# Substitutions in a minibinder against a bacterial HEAT repeat domain-containing protein

The target is a bacterial HEAT repeat domain-containing protein, possibly a single domain of it.

Target sequence: MRDRYEPESAFVKAIIAEEVPLSGSEWADHNLQRLIELTRDDIVSNRDWAAFLLAQEDADTPAVRDALLHAASDREAIVRAEAVLGLAKRDALLA

Starting binder: SMSLRALKRLAFKLIHILKFAGVDEEVISNLNEELENAKTPDEAIEVIEEAMELLRERVVEEEDPDFVEYVEGLIAYVERVLREQQQ

Co-folded model of the target and the binder:
């Protein structure tokens, strides 16, 4: 039985377990882009975890920031909450 | 097998949910301090288990069935991860 809030994506699970990198190589750049795309996935758990994981990344690129901004308007409250926390963290670091 | 950093990430996710659920800010602050001070996987797992217990207590009070389903699913996922960590 599928758990609503368990990550559906094997890729997301691999990121959580640190089995795939999100920085430090061209391969990692592709993984980061895939994670950004998951913030628009049809499945809530993938969007939620993707927003959370992006918020934790040190990378502060326009693409990451745009993904978090988009997620801040997500139809699901939990995704919006993760995005807002991630944006607030970034705003504090820029101060 | 998850590294210390990966375990701390799971703990941090659980703390985010506690914060979203309106759990007292002093409790959230204490958990974040404990998490920052965790230097071994076992210490990070202790924070995870504490956060899950607080979530279980919060769910008892919750009237929104979607929130209850969310938290119960998240706890179940984290419990599976921790079982696999030991095996």
């Amino acid at each position: 039985m599928r758990d609503r809030y368990e990550p559906e994506s094997a890729f997301v699970k691999a990121i959580i377990a640190e089995e795939v990198p999100l920085s430090g190589s061209e391969w990692a750049d592709h993984n980061l882009q895939r994670l950004i795309e998951l913030t628009r996935d049809d499945i809530v758990s993938n969007r939620d975890w993707a927003a959370f994981l992006l918020a934790q990344e040190d990378a502060d690129t326009p693409a990451v920031r745009d993904a978090l901004l988009h997620a801040a308007s997500d139809r699901e409250a939990i995704v919006r909450a993760e995005a807002v926390l991630g944006l607030a963290k970034r705003d504090a670091l820029l101060a | 097998s998850m590294s210390l950093r990966a375990l701390k990430r799971l703990a941090f996710k659980l703390i985010h949910i506690l914060k979203f659920a309106g759990v007292d800010e002093e409790v959230i602050s204490n958990l974040n301090e404990e998490l920052e001070n965790a230097k071994t996987p076992d210490e990070a797992i202790e924070v995870i288990e504490e956060a899950m217990e607080l979530l279980r207590e919060r769910v008892v009070e919750e009237e929104d069935p979607d929130f209850v389903e969310y938290v119960e699913g998240l706890i179940a996922y984290v419990e599976r991860v921790l079982r696999e960590q030991q095996q």

Every structure and binding effect described here is computed rather than measured.

## Step 1: V59I

V59I is expected to leave binding about the same. Neither valine nor isoleucine at this helix 3 position keeps contact with the target, so the extra carbon adds nothing to the interface. The starting design remains the running best.

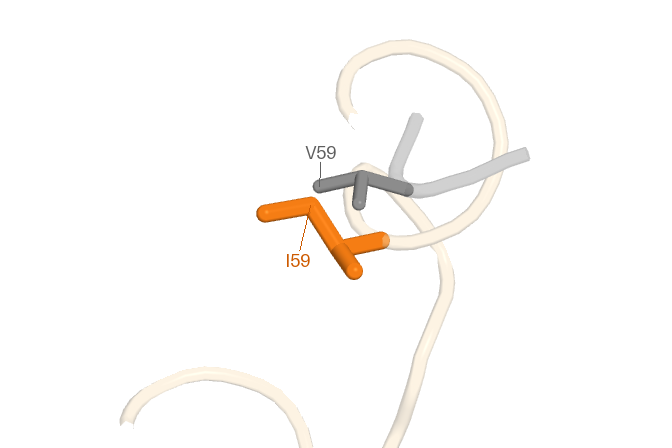
V59I, with the old side chain gray and the new one orange; target residues, blue in other close-ups, are too distant to appear. These views use one predicted model apiece and draw its polar contacts as dashes; the description keeps to bonds found in a majority of the models.

## Step 2: A76Y

With A76Y, the design is expected to be a comparable binder, and alanine stays. The tyrosine reaches from helix 4 to target E6, where alanine has no lasting contact. However, binder M2 leaves target A17, and binder R80 comes near the likewise positive target K13, which may cancel any benefit.

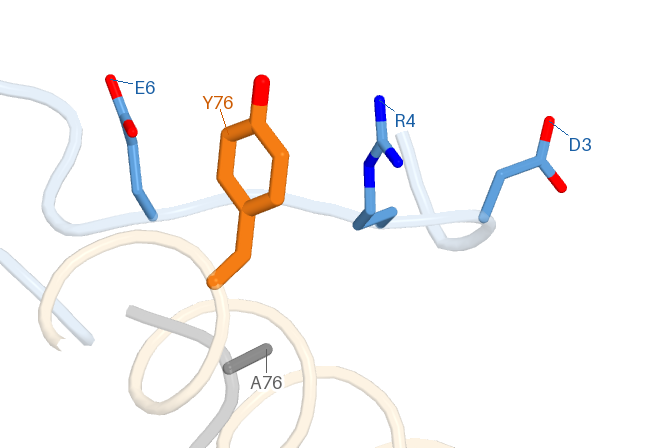
A76Y beside target D3, R4 and E6.

## Step 3: E69N+A76S

E69N+A76S makes no appreciable difference to expected binding and is dropped. Binder E69 only grazes target Y5, and neither new helix 4 residue holds a target contact. Binder A6 and L10 also lose their packing against target A17 and I16, apparently at little cost.

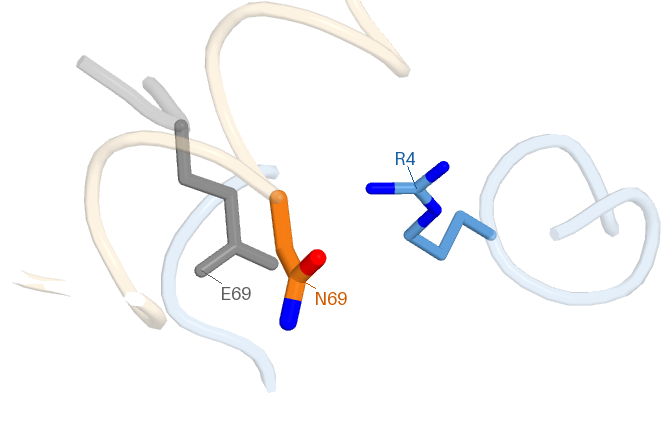
E69N near target R4.

## Step 4: R9K+A76T

R9K+A76T is expected to be a stronger binder and becomes the running best. On helix 1, the lysine does what the arginine does: it hydrogen bonds to the backbone of target I15, forms a salt bridge with E18, and lies against F52 and L53. Binder T76 has no lasting target partner.

Elsewhere, binder S3 loses its hydrogen bond to target E18, and binder L10 leaves target W49. The contacts do not explain the gain, and neither substitution can be credited alone.

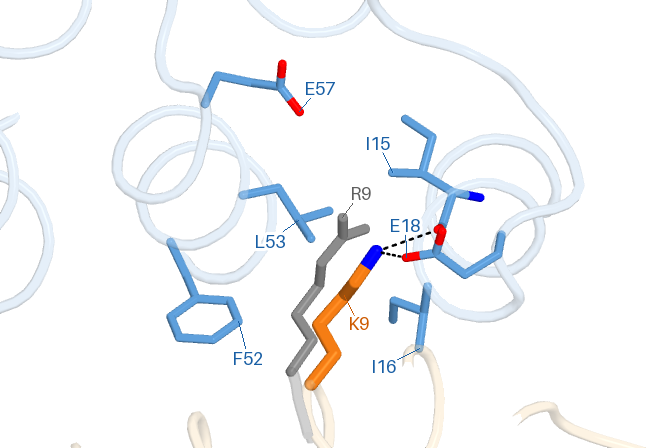
R9K among target I15, I16, E18, F52 and L53.

## Step 5: F12Y+K13Q+F20Y

A much weaker binder is expected from F12Y+K13Q+F20Y, so it is discarded. All three sit on helix 1. In the running best, binder F12 rests on target F52 and Q56, binder F20 covers target I78 and A81, and binder K13 forms salt bridges with target D48 and E82.

Neutral glutamine cannot replace that charge pairing, making it a plausible culprit. The variant has no reliable predicted placement, though, so its contacts cannot be compared.

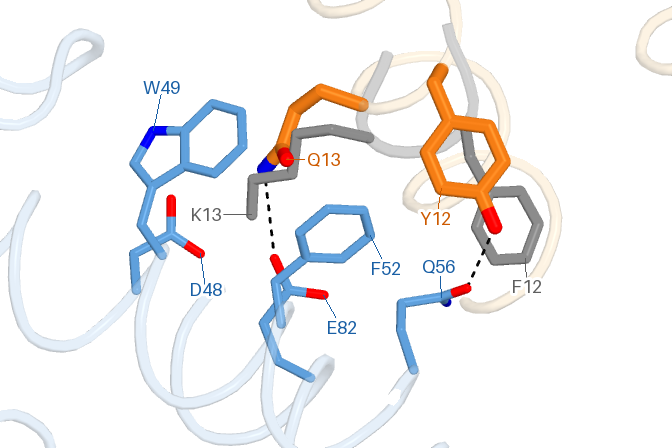
K13Q and F12Y with target D48, W49, F52, Q56 and E82.

## Step 6: K13M+E69L

K13M+E69L is expected to be a far weaker binder and is not kept. Methionine preserves the packing against target W49 and F52 but loses the salt bridges to D48 and E82. Likewise, binder L69 touches target Y5 without the hydrogen bond that E69 makes in the running best. Binder K9 also loses its bond to the target I15 backbone.

Hydrophobic contact seems a poor replacement for these polar interactions, although the two substitutions cannot be separated.

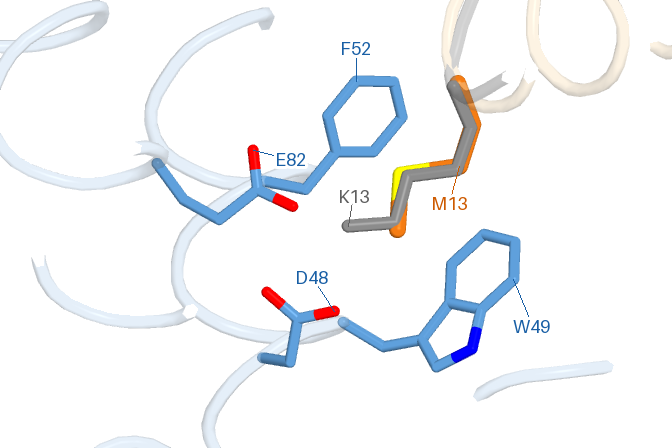
K13M facing target D48, W49, F52 and E82.

## Step 7: Y77V

After Y77V, the design is expected to be a much weaker binder, so tyrosine stays. Its ring extends from helix 4 across target E6, P7 and W49, whereas valine reaches only E6. On helix 1, binder K9 loses its polar links to target I15 and E18, and binder A6 leaves target A17. A large ring at 77 may therefore help seat both helices.

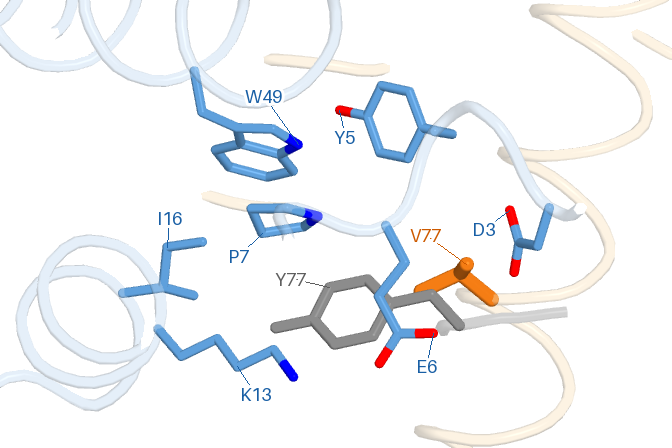
Y77V with target E6, P7, K13, I16 and W49.

## Step 8: A6F+D66Q

A6F+D66Q is expected to give a far weaker binder and is set aside. On helix 1, phenylalanine adds target I16 to alanine's contact with A17. Position 66, on helix 4, only skims the target before and after.

Binder Y70 gains target V44, but binder M2 and H16 lose target I16 and L85, and binder K9 loses its backbone hydrogen bond. The bulky ring may be nudging helix 1 out of place, though D66Q could contribute.

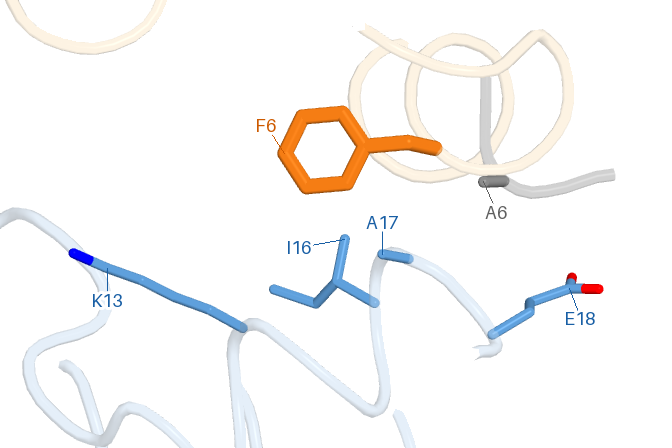
A6F next to target K13, I16, A17 and E18.

## Step 9: K9A

The K9A variant is expected to be a much weaker binder, and lysine is retained. Alanine touches target I16 but gives up the hydrogen bond to I15, the salt bridge with E18 and the packing on F52 and L53. Binder M2, A6 and L10 lose contacts too. This site appears to need a long aliphatic stem ending in a positive charge, which both lysine and arginine supply.

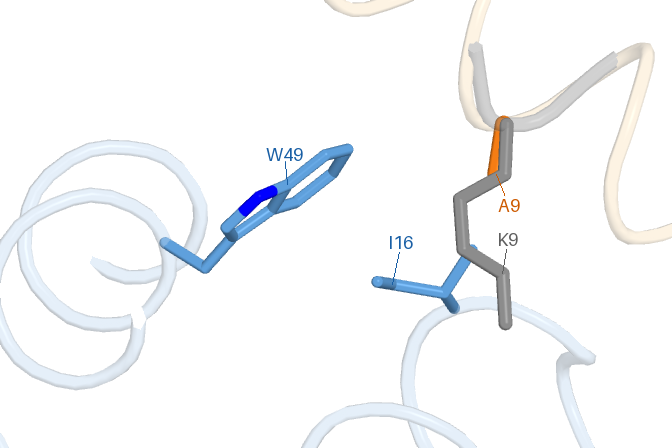
K9A near target I16 and W49, with the old binder overlaid on the new pose.

## Step 10: F12W

F12W is expected to be a similar binder and is not adopted. Tryptophan keeps target F52 but loses Q56, while binder K9 loses its bond to the target I15 backbone. A larger ring seems to buy nothing here.

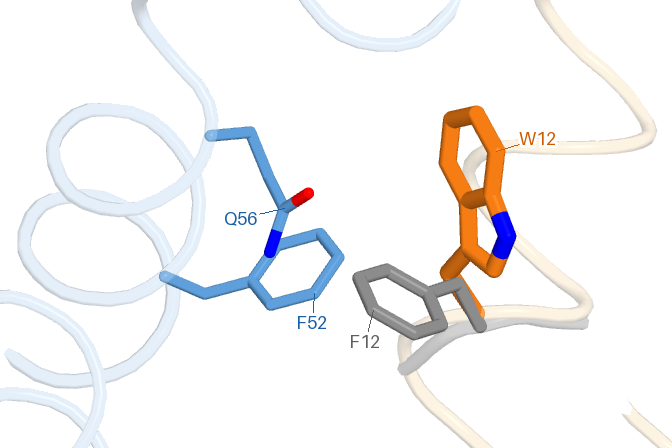
F12W against target F52 and Q56.

## Step 11: R5Q+K13S

For R5Q+K13S, the expectation is a far weaker binder, leaving the running best unchanged. Binder Q5 touches target I16 in place of arginine's salt bridge with E18. Binder S13 hydrogen bonds to target E82, but lysine's salt bridges and its packing on aromatic rings are gone. The binder also docks differently, suggesting that one or both of these helix 1 charges help set its orientation.

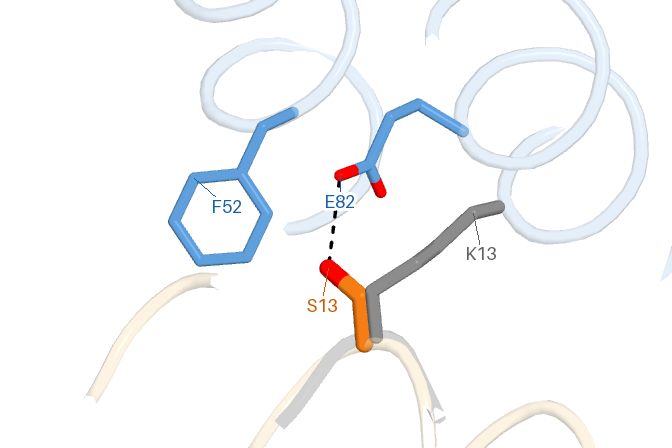
K13S near target F52 and E82, with the old binder overlaid on the new pose.

## Step 12: R5K+K19I+Y77W

With R5K+K19I+Y77W, the design is expected to be a stronger binder, and all three carry forward. Binder K5 preserves the salt bridge with target E18, while position 19, also on helix 1, has no lasting target contact either way. Binder W77 keeps target E6, P7 and W49 and additionally reaches target K13, though binder M2 leaves target I16.

The broader ring is a possible source of the gain, but this step does not isolate it.

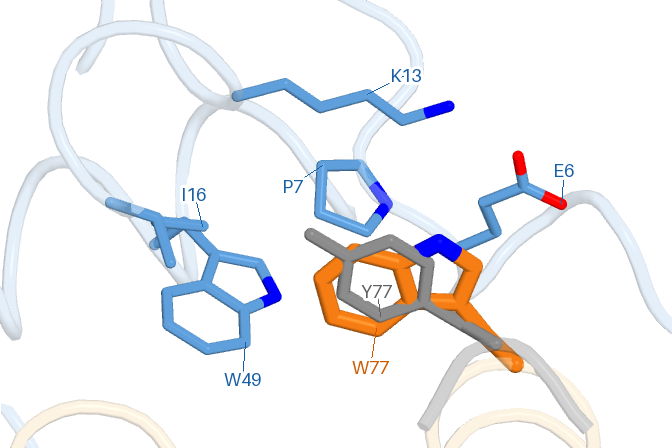
Y77W among target E6, P7, K13, I16 and W49.

## Step 13: K5H+T76E+W77L

K5H+T76E+W77L is expected to be a much weaker binder and is dropped. Leucine gives up the patch that tryptophan covers and merely brushes target S9. Histidine, usually neutral, touches target E18 without a salt bridge, and binder K9 loses its own bridge to E18. Binder E76 finds no steady partner.

New contacts from binder S3, A6 and L10 evidently do not compensate. The result fits the need for a ring suggested by Y77V, although lost charge pairing may matter too.

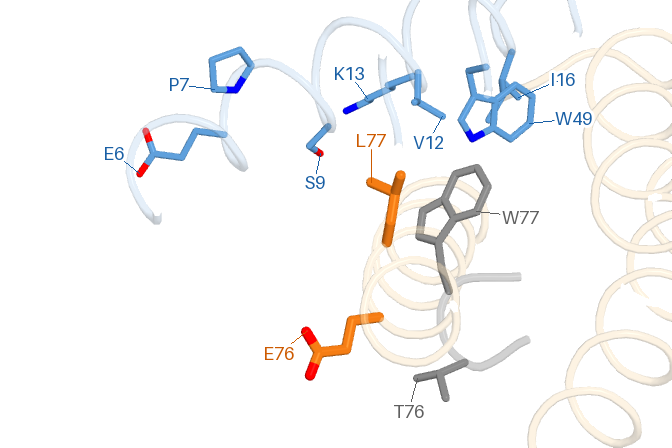
W77L and T76E with target E6, P7, S9, K13 and W49.

## Step 14: F12M

F12M is expected to make a stronger binder and joins the running best. Methionine keeps target F52 and loses Q56, and binder Y70 stops packing against target D48. No new contact accounts for the improvement. A flexible chain may simply fit against F52 more comfortably than phenylalanine or tryptophan does.

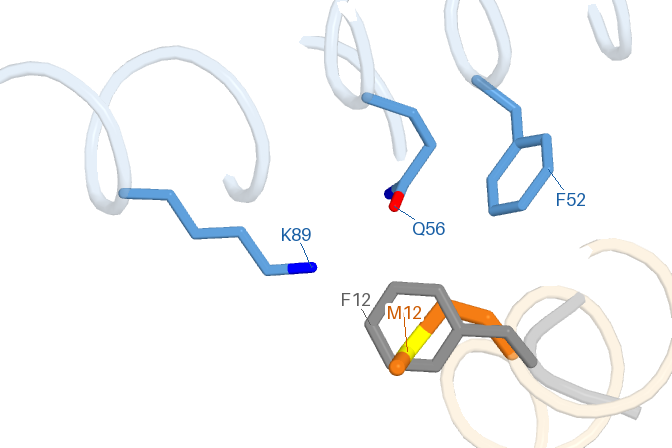
F12M beside target F52, Q56 and K89.

## Step 15: M12R

Expected binding is essentially unchanged by M12R, so methionine stays. Arginine also lies against target F52 and forms no salt bridge. This supports the idea that a long, flexible side chain matters more here than its charge.

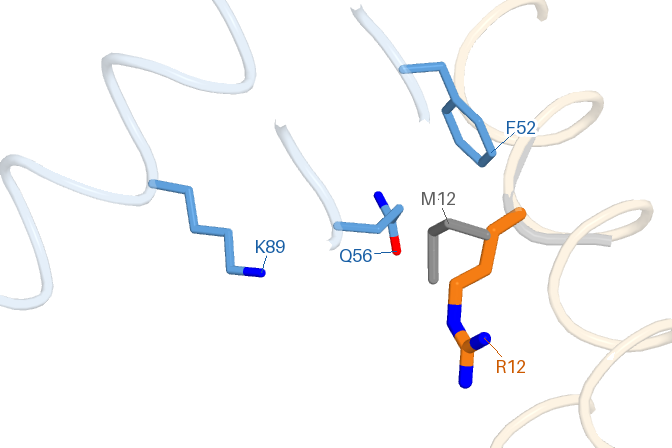
M12R beside target F52, Q56 and K89.

## Step 16: E34K+W77Y

E34K+W77Y is expected to be about as strong a binder as the running best and is not carried forward. Position 34, on helix 2, makes no steady target contact with either charge. Tyrosine at 77 loses target K13 but keeps E6, P7 and W49. Either ring thus seems adequate, which cautions against crediting tryptophan alone for step 12.

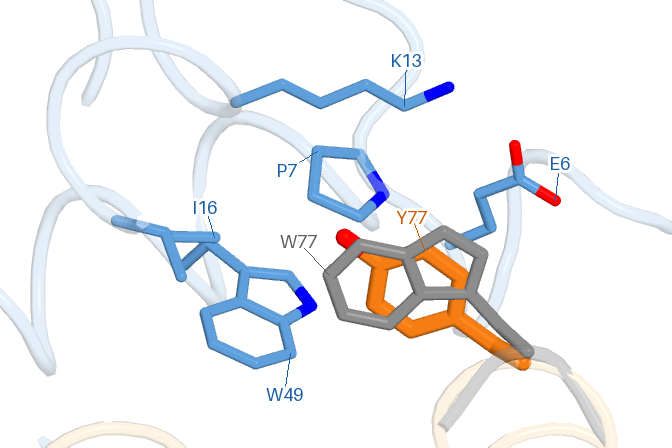
W77Y with target E6, P7, K13, I16 and W49.

## Step 17: F20Y

A weaker binder is expected from F20Y, and phenylalanine is kept. In the running best, binder F20 contacts target I78, A81, E82 and L85, while tyrosine retains only I78 and A81. The hydroxyl probably fits poorly on this largely nonpolar surface, and it may also contribute to the drop in step 5.

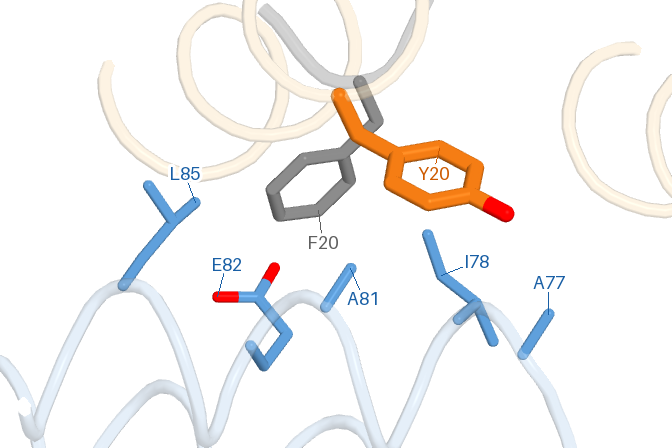
F20Y against target A77, I78, A81, E82 and L85.

## Step 18: K5R+A6R+H16L

K5R+A6R+H16L is expected to be a far weaker binder and is discarded. On helix 1, leucine keeps histidine's packing against target F52, E82 and L85 but cannot hydrogen bond to E82. Binder R6 spreads over target I16, A17 and E18, with a backbone hydrogen bond to E18, while binder R5 lacks the salt bridge there. Binder F20 trades target E82 and L85 for A77.

Arginine at 5 forms that bridge in earlier designs, so crowding at 6 or the lost hydrogen bond at 16 seems the likelier cause.

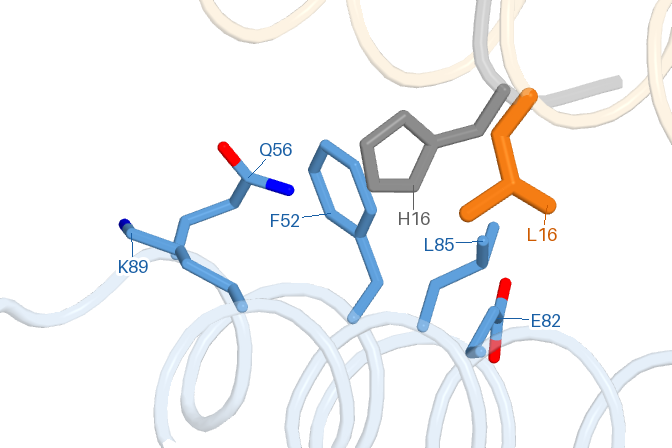
H16L among target F52, Q56, E82, L85 and K89.

## The overall best design

The best design comes from step 14 and carries R5K+R9K+F12M+K19I+A76T+Y77W. It is expected to be a much stronger binder than the starting design, and its interface is predicted with confidence.

Final binder: SMSLKALKKLAMKLIHILIFAGVDEEVISNLNEELENAKTPDEAIEVIEEAMELLRERVVEEEDPDFVEYVEGLITWVERVLREQQQ

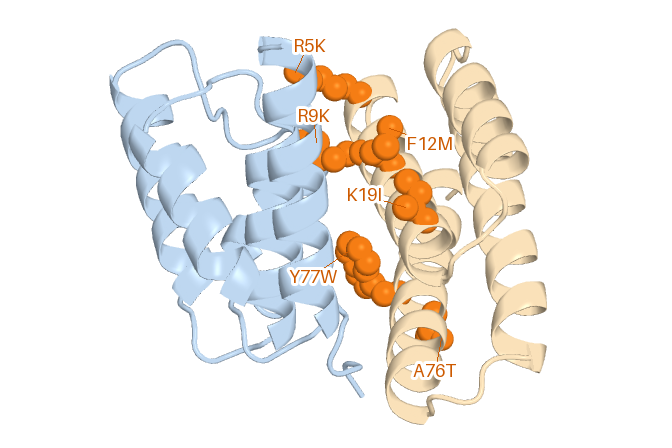
The final complex, with the target pale blue, the binder pale orange and the side chains that differ from the start as orange spheres.

## What this target wants from a binder

On helix 1, the predictions favor long, positive side chains facing the target's acidic residues. Binder K5 and K9 pair with target E18, and binder K13 pairs with target D48 and E82 while lying across W49 and F52. The evidence is cleanest at 9, since 5 and 13 change only in combinations.

Along the same helix, the favored pattern is a small alanine at 6, a flexible methionine or arginine at 12, a hydrogen-bonding histidine at 16 and phenylalanine at 20. On helix 4, it is tryptophan or tyrosine at 77, covering target E6, P7 and W49. Binder L10, Y70, L74 and R80 complete the modelled interface but are never varied.

The predictions disfavor cutting binder position 9 back to alanine, replacing the ring at 77 with a smaller aliphatic group, and adding a hydroxyl at 20. With less certainty, they also argue against removing the charge at 5 or 13, adding bulk at 6, and making 16 purely hydrophobic.